Fitting an antibody to a Pseudonocardia thioredoxin

This site on a thioredoxin from Pseudonocardia poses a mixed chemical problem. Greasy helical side chains lie close to positively charged arginines, so a binder must cover the former while leaving the latter with polar partners or water. All structures and outcomes here are computed predictions, not laboratory measurements.

Target: MARTRIRELVVVHDARCATCSRIAQELPGCVTVRVRARSCREPRLAEIYPNLPADVAGCWVPAVGVVRTDGQVRWWPGMRGVLGIAPVLRPGSLPVAVRLLREAVAARR

Starting antibody Fv: VH: QVQLVQSGAEVKKPGASVKVSCKASGYISVFRITHWVRQAPGQGLEWIGEFILVLGYTNYNEKFKSKATMTVDTSTNTAYMELSSLRSEDTAVYYCASAAVNLGAIALDYWGQGTLVTVSS VL: DIQMTQSPSSLSASVGDRVTITCSASSSIYDAYWYQQKPGKAPKLLIYDTSNLESGVPSRFSGSGSGTDYTFTISSLQPEDIATYYCQQDSANSLTFGQGTKVEIK

The two are predicted to dock like this:
Amino acid sequence: MARTRIRELVVVHDARCATCSRIAQELPGCVTVRVRARSCREPRLAEIYPNLPADVAGCWVPAVGVVRTDGQVRWWPGMRGVLGIAPVLRPGSLPVAVRLLREAVAARR
Amino acid sequence: QVQLVQSGAEVKKPGASVKVSCKASGYISVFRITHWVRQAPGQGLEWIGEFILVLGYTNYNEKFKSKATMTVDTSTNTAYMELSSLRSEDTAVYYCASAAVNLGAIALDYWGQGTLVTVSS
Amino acid sequence: DIQMTQSPSSLSASVGDRVTITCSASSSIYDAYWYQQKPGKAPKLLIYDTSNLESGVPSRFSGSGSGTDYTFTISSLQPEDIATYYCQQDSANSLTFGQGTKVEIK
């Protein structure tokens, strides 16, 4: 626990969906680390992230990726994304973060 | 520190239902996840599902989706698991276990004492 | 779901022996977790995030591995280590346990 730190978050969303993009725009204000936004529509996204879940790569579900200081990325698809956000969440930001995630999951595609 | 105390052993007939409780005491983070795990006599551990407290969200092992219903009463810090349509192969010790998400890890760091459910004719 | 295959299913060793248990995942996982269960008791977490000792766990226990292959080691087996040991994964939105390894003393 104390030995591994989170370097940044990655949010994979469908950039063709405006409501799906709100999490990319607003989550950075909810957390203490950098948030990198990626689109499931990007060519070769799975080459950039070789452990990206297939349903995320196929634009079926958004995901939060937790990039550790050792370079490993752990993916939290769908509503379990809140578990990826929790360790880096700013005080008072939980309701906003949960709402953003629910919007992205519900809007998928 | 968290302590989990489960309800007592149950004996049921096939076709009945049972509801097992798991009372948590001590500090309980909203990010705590309650897991249910069963162990048939002489067998290994089998995950039933999880309840993610902050979301009110349940994620079931597909095998148990039509068998188990998990709930939490936040006013009493008590998790419940109800098993329906019991059969003899549901005879097992049922454990609740708690996990806290820290730095992306899900480890079952606290366990209840187990509840033996016996299903017999 | 990701299957976890433990090896061996049981072993018998002398006090002081080095004991190694392996766990092979059907596809790549993020981390492995190791539990000890004594008869009539709930499982007890020993190792989290592949290699980290839980608080209060003796230093003779260790874990390592990556990808699909994970190893749990007892460097010098003690009489109180008689138990069944389980690996666990939490990748792919589910938890899966290995079938267990029963450790006995000769």

Numbering runs sequentially along each chain. At the start, heavy-chain CDR-H1 and CDR-H2 cover the target's helices, while CDR-H3 and the light chain reach its strand around Arg74. Heavy-chain Glu50 pairs with target Arg80, and light-chain Asp90 with target Arg74. Each round mutates the best design so far, called the parent.

Is the heavy-chain L103V variant a stronger or weaker binder than the parent? Neither, it is predicted to be about on par. In CDR-H3, leucine rests against target Ile6, and the shorter valine reaches both Ile6 and Thr4. Either seems to suit this loop, and the parent stays.

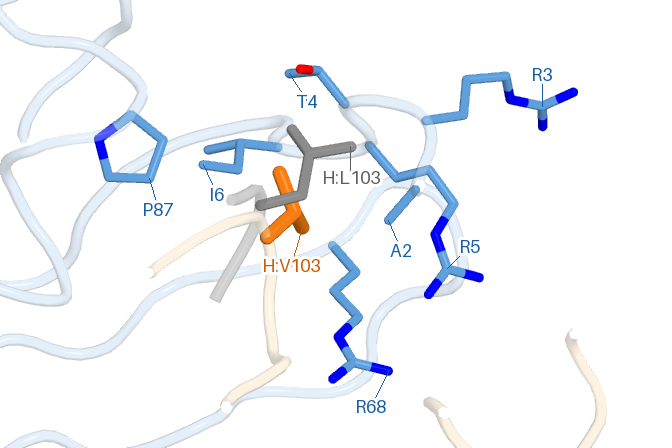
Heavy-chain L103V near target Thr4 and Ile6, with the old side chain gray, the new one orange and target residues blue. The close-ups each come from a single predicted structure, whose polar contacts are dashed; a bond that most other predictions lack is treated as absent in the text.

Do heavy-chain F31W and L55R undermine what the parent does well? Yes, predicted binding is far worse. Phe31 in CDR-H1 lies against target Ala86 and Leu94, and Leu55 in CDR-H2 against Met79, Val82 and Val98. The variant cannot be placed reliably, so its contacts are unknown. A charge on that greasy patch is a plausible culprit, but this round cannot separate the mutations. Both are dropped.

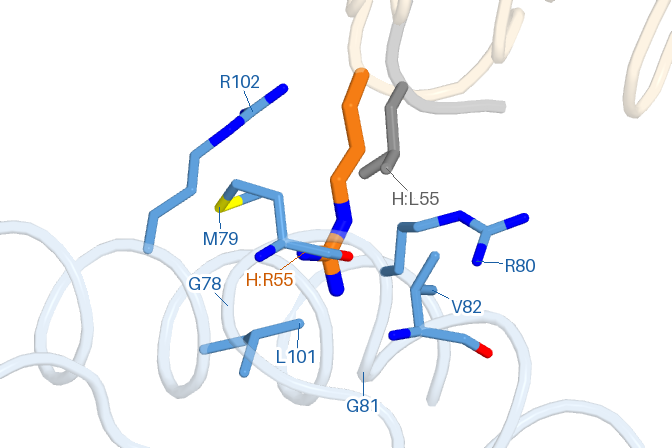
Heavy-chain L55R, laid onto the parent's pose, near target Met79, Val82 and Arg102.

Which way does predicted affinity move with light-chain Y48I? It stays about level. The framework tyrosine hydrogen-bonds to the backbone of target Met1, whereas isoleucine only grazes Arg3. That bond to the chain's tip appears dispensable, and the parent is unchanged.

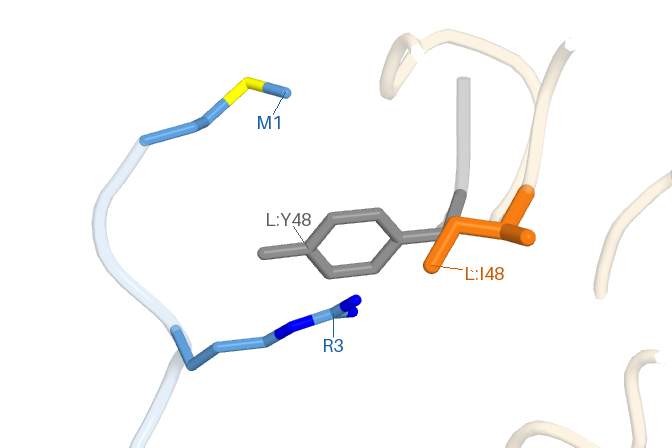
Light-chain Y48I beside target Met1 and Arg3.

Do heavy-chain F31L and L103Y make a stronger or weaker binder? Neither, by prediction. Leu31 still covers target Ala86 and Leu94, while Tyr103 trades Ile6 for Thr4 and Arg5. Target Arg80 loses light-chain Asn93 but gains a hydrogen bond to the backbone of light-chain Ala92. The exchanges seem to balance, and neither mutation is kept.

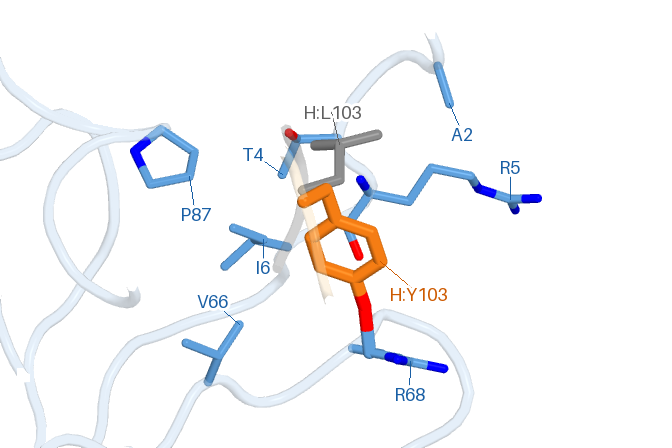
Heavy-chain L103Y near target Thr4, Arg5 and Ile6.

Do heavy-chain L55I and N102F undercut the parent's modelled binding? No, they build on it. Isoleucine keeps leucine's hold on target Met79, Val82 and Val98, and its backbone adds a hydrogen bond to Arg102. In CDR-H3, position 102 only skims target Pro87 before and after, and neighboring Leu103 lets go of Ile6. The new bond may help, though neither mutation is tested alone. Both enter the new parent.

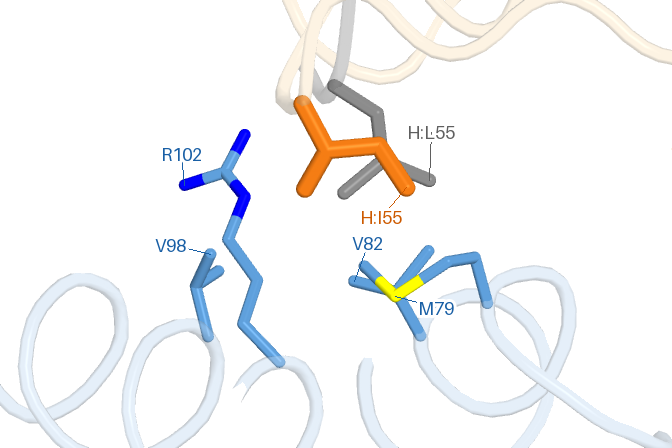
Heavy-chain L55I among target Met79, Val82, Val98 and Arg102.

Where does expected affinity go with heavy-chain I33W and G104V? Downward. Ile33 in CDR-H1 sits on target Leu83, and tryptophan spreads to Trp76 and Arg80 too. Gly104 in CDR-H3 brushes target Arg74 and Trp76, whereas valine meets Pro87. Further contacts appear elsewhere, so lost contact does not explain the decline, though added bulk might strain the fit. The pair is discarded.

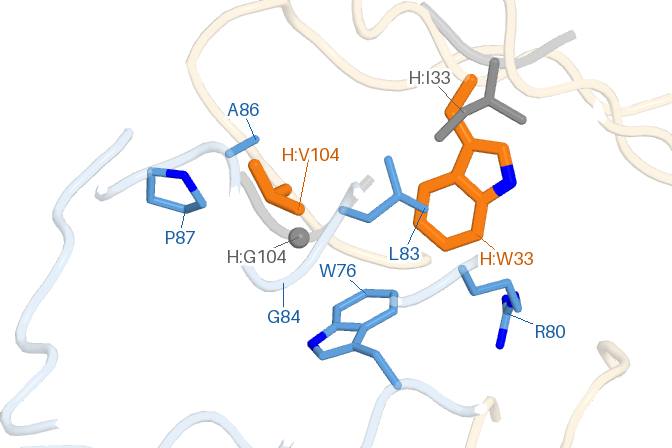
Heavy-chain G104V and I33W near target Trp76, Arg80, Leu83 and Pro87.

Is the variant with heavy-chain F31L and I52W stronger or weaker than the parent? Weaker, in the prediction. This time Leu31 fails to hold target Ala86 and Leu94. In CDR-H2, Ile52 touches target Arg80 and Leu83, while tryptophan shifts to Val82 and Leu83, and heavy-chain Ile55 loses Met79. Since F31L was tolerated in an earlier pairing, the large ring may be unseating its neighbors. The parent stands.

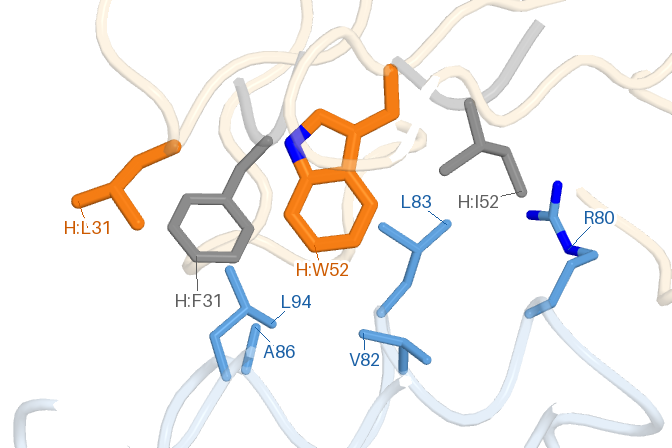
Heavy-chain I52W and F31L near target Arg80, Val82, Leu83, Ala86 and Leu94.

Does heavy-chain Y57I undermine the parent's predicted binding? Yes, it does. Both side chains at this CDR-H2 position touch target Met79, so the contacts alone give no explanation. A flat aromatic ring may suit methionine's sulfur better than a branched chain does. Tyrosine stays.

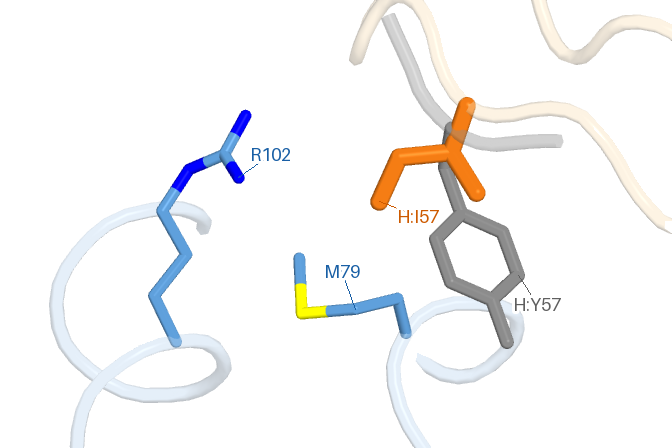
Heavy-chain Y57I beside target Met79 and Arg102.

In which direction do heavy-chain I106H and light-chain Y30F move computed affinity? Down. Histidine in CDR-H3 keeps isoleucine's contact with target Trp76 and adds a hydrogen bond to Arg80. In CDR-L1, Tyr30 lies along target Arg74 and Trp75 and hydrogen-bonds to the Trp75 backbone. Phenylalanine lacks the hydroxyl for that bond and settles on Val73 and Arg74. Either the lost bond or the more polar histidine could be responsible, and both mutations are dropped.

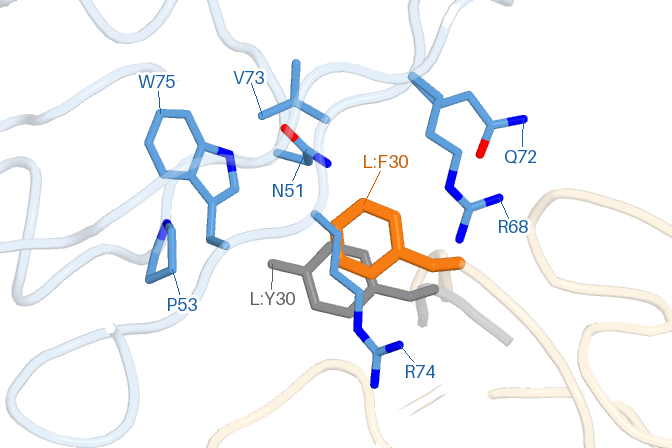
Light-chain Y30F near target Val73, Arg74 and Trp75.

Do heavy-chain E50D and light-chain D90Q strengthen or weaken binding? Neither, the prediction is about even. In CDR-H2, the shorter aspartate preserves the salt bridge to target Arg80. In CDR-L3, glutamine gives up the salt bridge to target Arg74 but hydrogen-bonds to it through its backbone. Heavy-chain Asn59 also gains contact with target Arg80, and light-chain Ala92 with Pro77, perhaps compensating. The parent is retained.

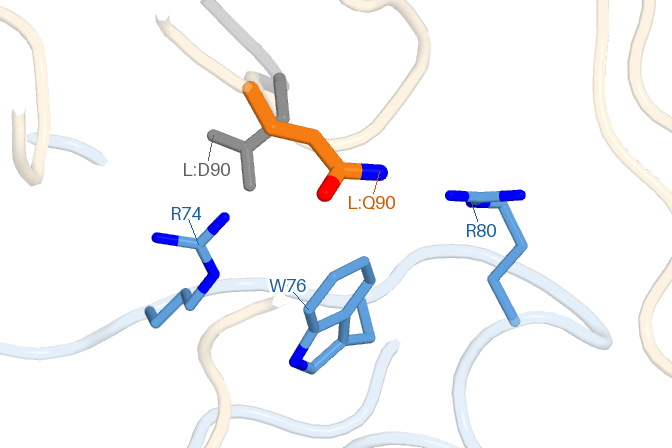
Light-chain D90Q near target Arg74, Trp76 and Arg80.

Do heavy-chain V101I and G104Y erode what the parent achieves? No, the variant is predicted to keep pace. Isoleucine in CDR-H3 covers target Leu83 and Ala86 as valine does. Tyr104 finds no lasting partner, where glycine makes only glancing contact. The extra bulk appears to go unused, and neither mutation is carried forward.

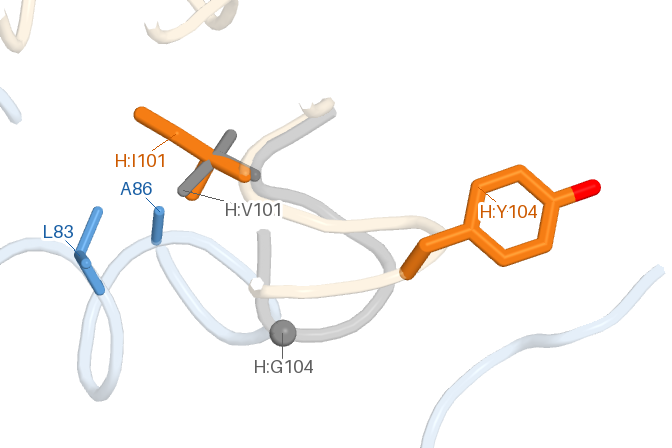
Heavy-chain G104Y and V101I, with the parent laid onto the new pose, shown with target Leu83 and Ala86.

Which way do heavy-chain F31W and G104F take predicted affinity? Upward. Tryptophan keeps target Ala86 and Leu94 and extends to Val82 and Leu89. Phe104 goes well beyond glycine's light touch, nestling against target Thr4, Ile6, Val66 and Arg68 while its backbone hydrogen-bonds to Arg74. Both rings plausibly bury more nonpolar surface, though the credit cannot be divided and the contacts do not reveal why Tyr104 missed this spot. Both join the parent.

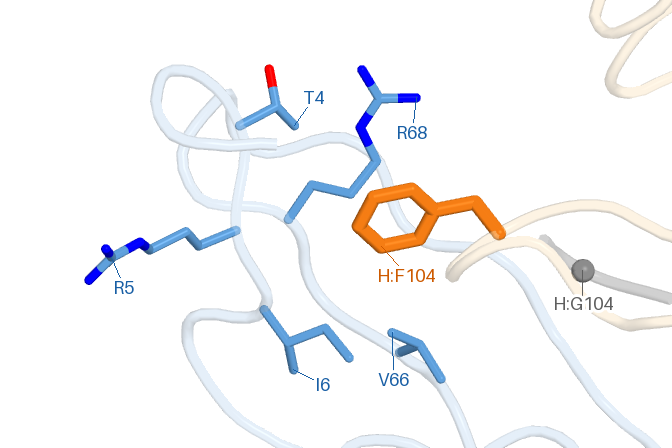
Heavy-chain G104F, with the previous parent laid onto the new pose, near target Thr4, Ile6, Val66 and Arg68.

Is the variant with heavy-chain I55R and N59L a stronger or weaker binder? Far weaker, as modelled. Ile55 covers target Met79, Val82 and Val98, while Asn59 in CDR-H2 hardly reaches Arg80. No dependable pose emerges for the variant. Both designs with Arg55 share this fate, suggesting that a positive charge fits poorly on a greasy patch beside target Arg102, although each carries a second mutation. The parent stays.

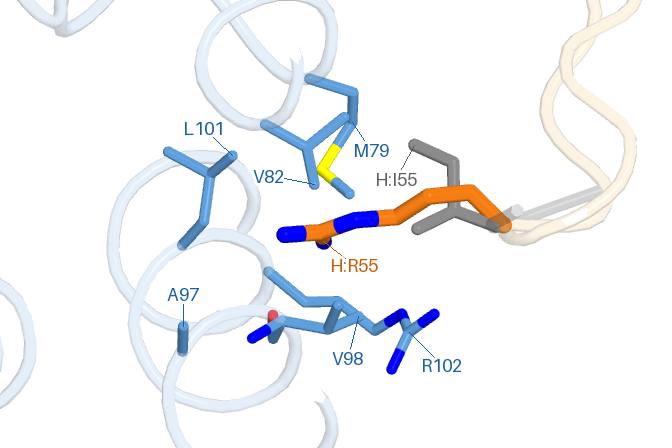
Heavy-chain I55R, laid onto the parent's pose, near target Met79, Val82, Val98 and Arg102.

Does heavy-chain I55V undermine the parent's predicted hold? No, it improves on it. Valine covers the same target Met79, Val82 and Val98, and the backbone hydrogen bond to Arg102, not evident in the parent, returns. The light chain adjusts too. Its Ser91 backbone bonds to target Arg74 and Arg80 and its Ala92 meets Pro77, while its Asp90 loses a backbone bond to Arg74 and its Asn93 leaves Arg80. The smaller side chain may let the antibody seat better, and this variant becomes the parent.

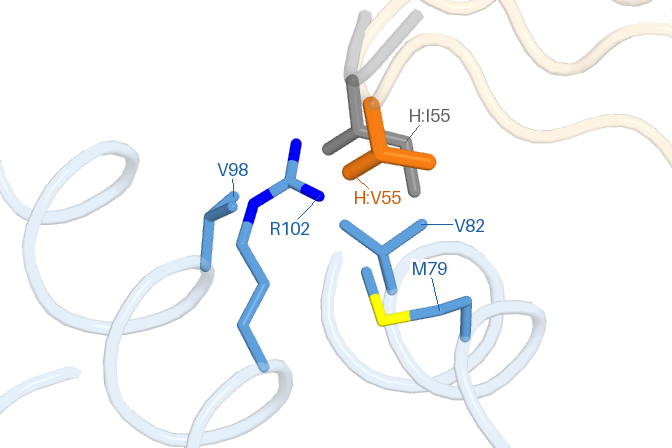
Heavy-chain I55V among target Met79, Val82, Val98 and Arg102.

Where does computed affinity go with light-chain N93S? Essentially nowhere. Asparagine in CDR-L3 rests on target Pro77, whereas serine just brushes Asp55, Pro77 and Arg80. The heavy chain gains contacts with target Met79 and Trp76 but gives up some with Leu89, Leu94 and Arg5. These shifts seem to cancel, and asparagine stays.

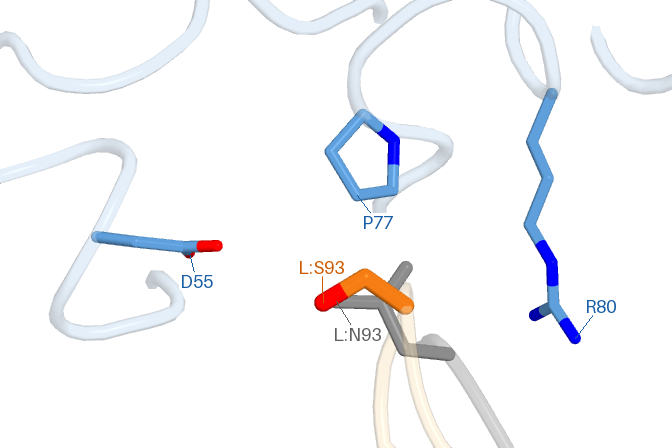
Light-chain N93S near target Asp55, Pro77 and Arg80.

The best design overall carries heavy-chain F31W, L55V, N102F and G104F. It is predicted to bind far better than the start, with a confidently modelled interface.

Final antibody Fv: VH: QVQLVQSGAEVKKPGASVKVSCKASGYISVWRITHWVRQAPGQGLEWIGEFILVVGYTNYNEKFKSKATMTVDTSTNTAYMELSSLRSEDTAVYYCASAAVFLFAIALDYWGQGTLVTVSS VL: DIQMTQSPSSLSASVGDRVTITCSASSSIYDAYWYQQKPGKAPKLLIYDTSNLESGVPSRFSGSGSGTDYTFTISSLQPEDIATYYCQQDSANSLTFGQGTKVEIK

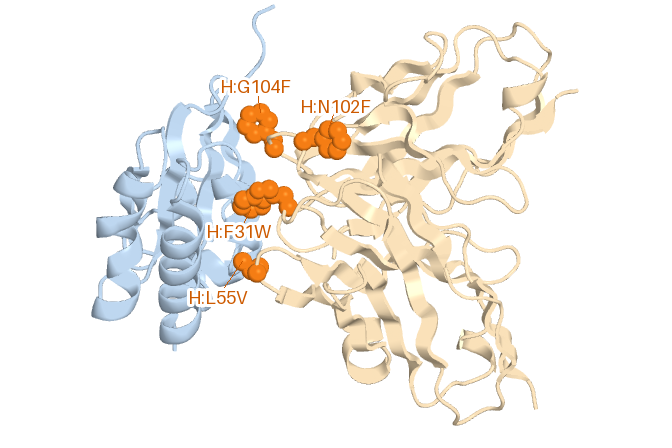
The final complex, with the target pale blue, the binder pale orange and the side chains that differ from the start as orange spheres.

For this target, the predictions favor hydrophobic cover for the helices: a compact aliphatic residue at heavy-chain 55, best of all valine, with tyrosine at 57 and isoleucines at 33 and 52. They favor heavy-chain Trp31 and Phe104 together, one on the helical surface and the other near target Ile6 and Val66. The preferred polar arrangement keeps an acid at heavy-chain 50 for target Arg80, a hydrogen bond or salt bridge from light-chain 90 to target Arg74, and light-chain Tyr30 bonded to the backbone of target Trp75. Heavy-chain 103 and light-chain 48 and 93 look tolerant. The predictions argue against isoleucine at heavy-chain 57 and, on evidence from paired mutations, against arginine at heavy-chain 55, tryptophan at heavy-chain 33 or 52, and heavy-chain His106 combined with light-chain Phe30.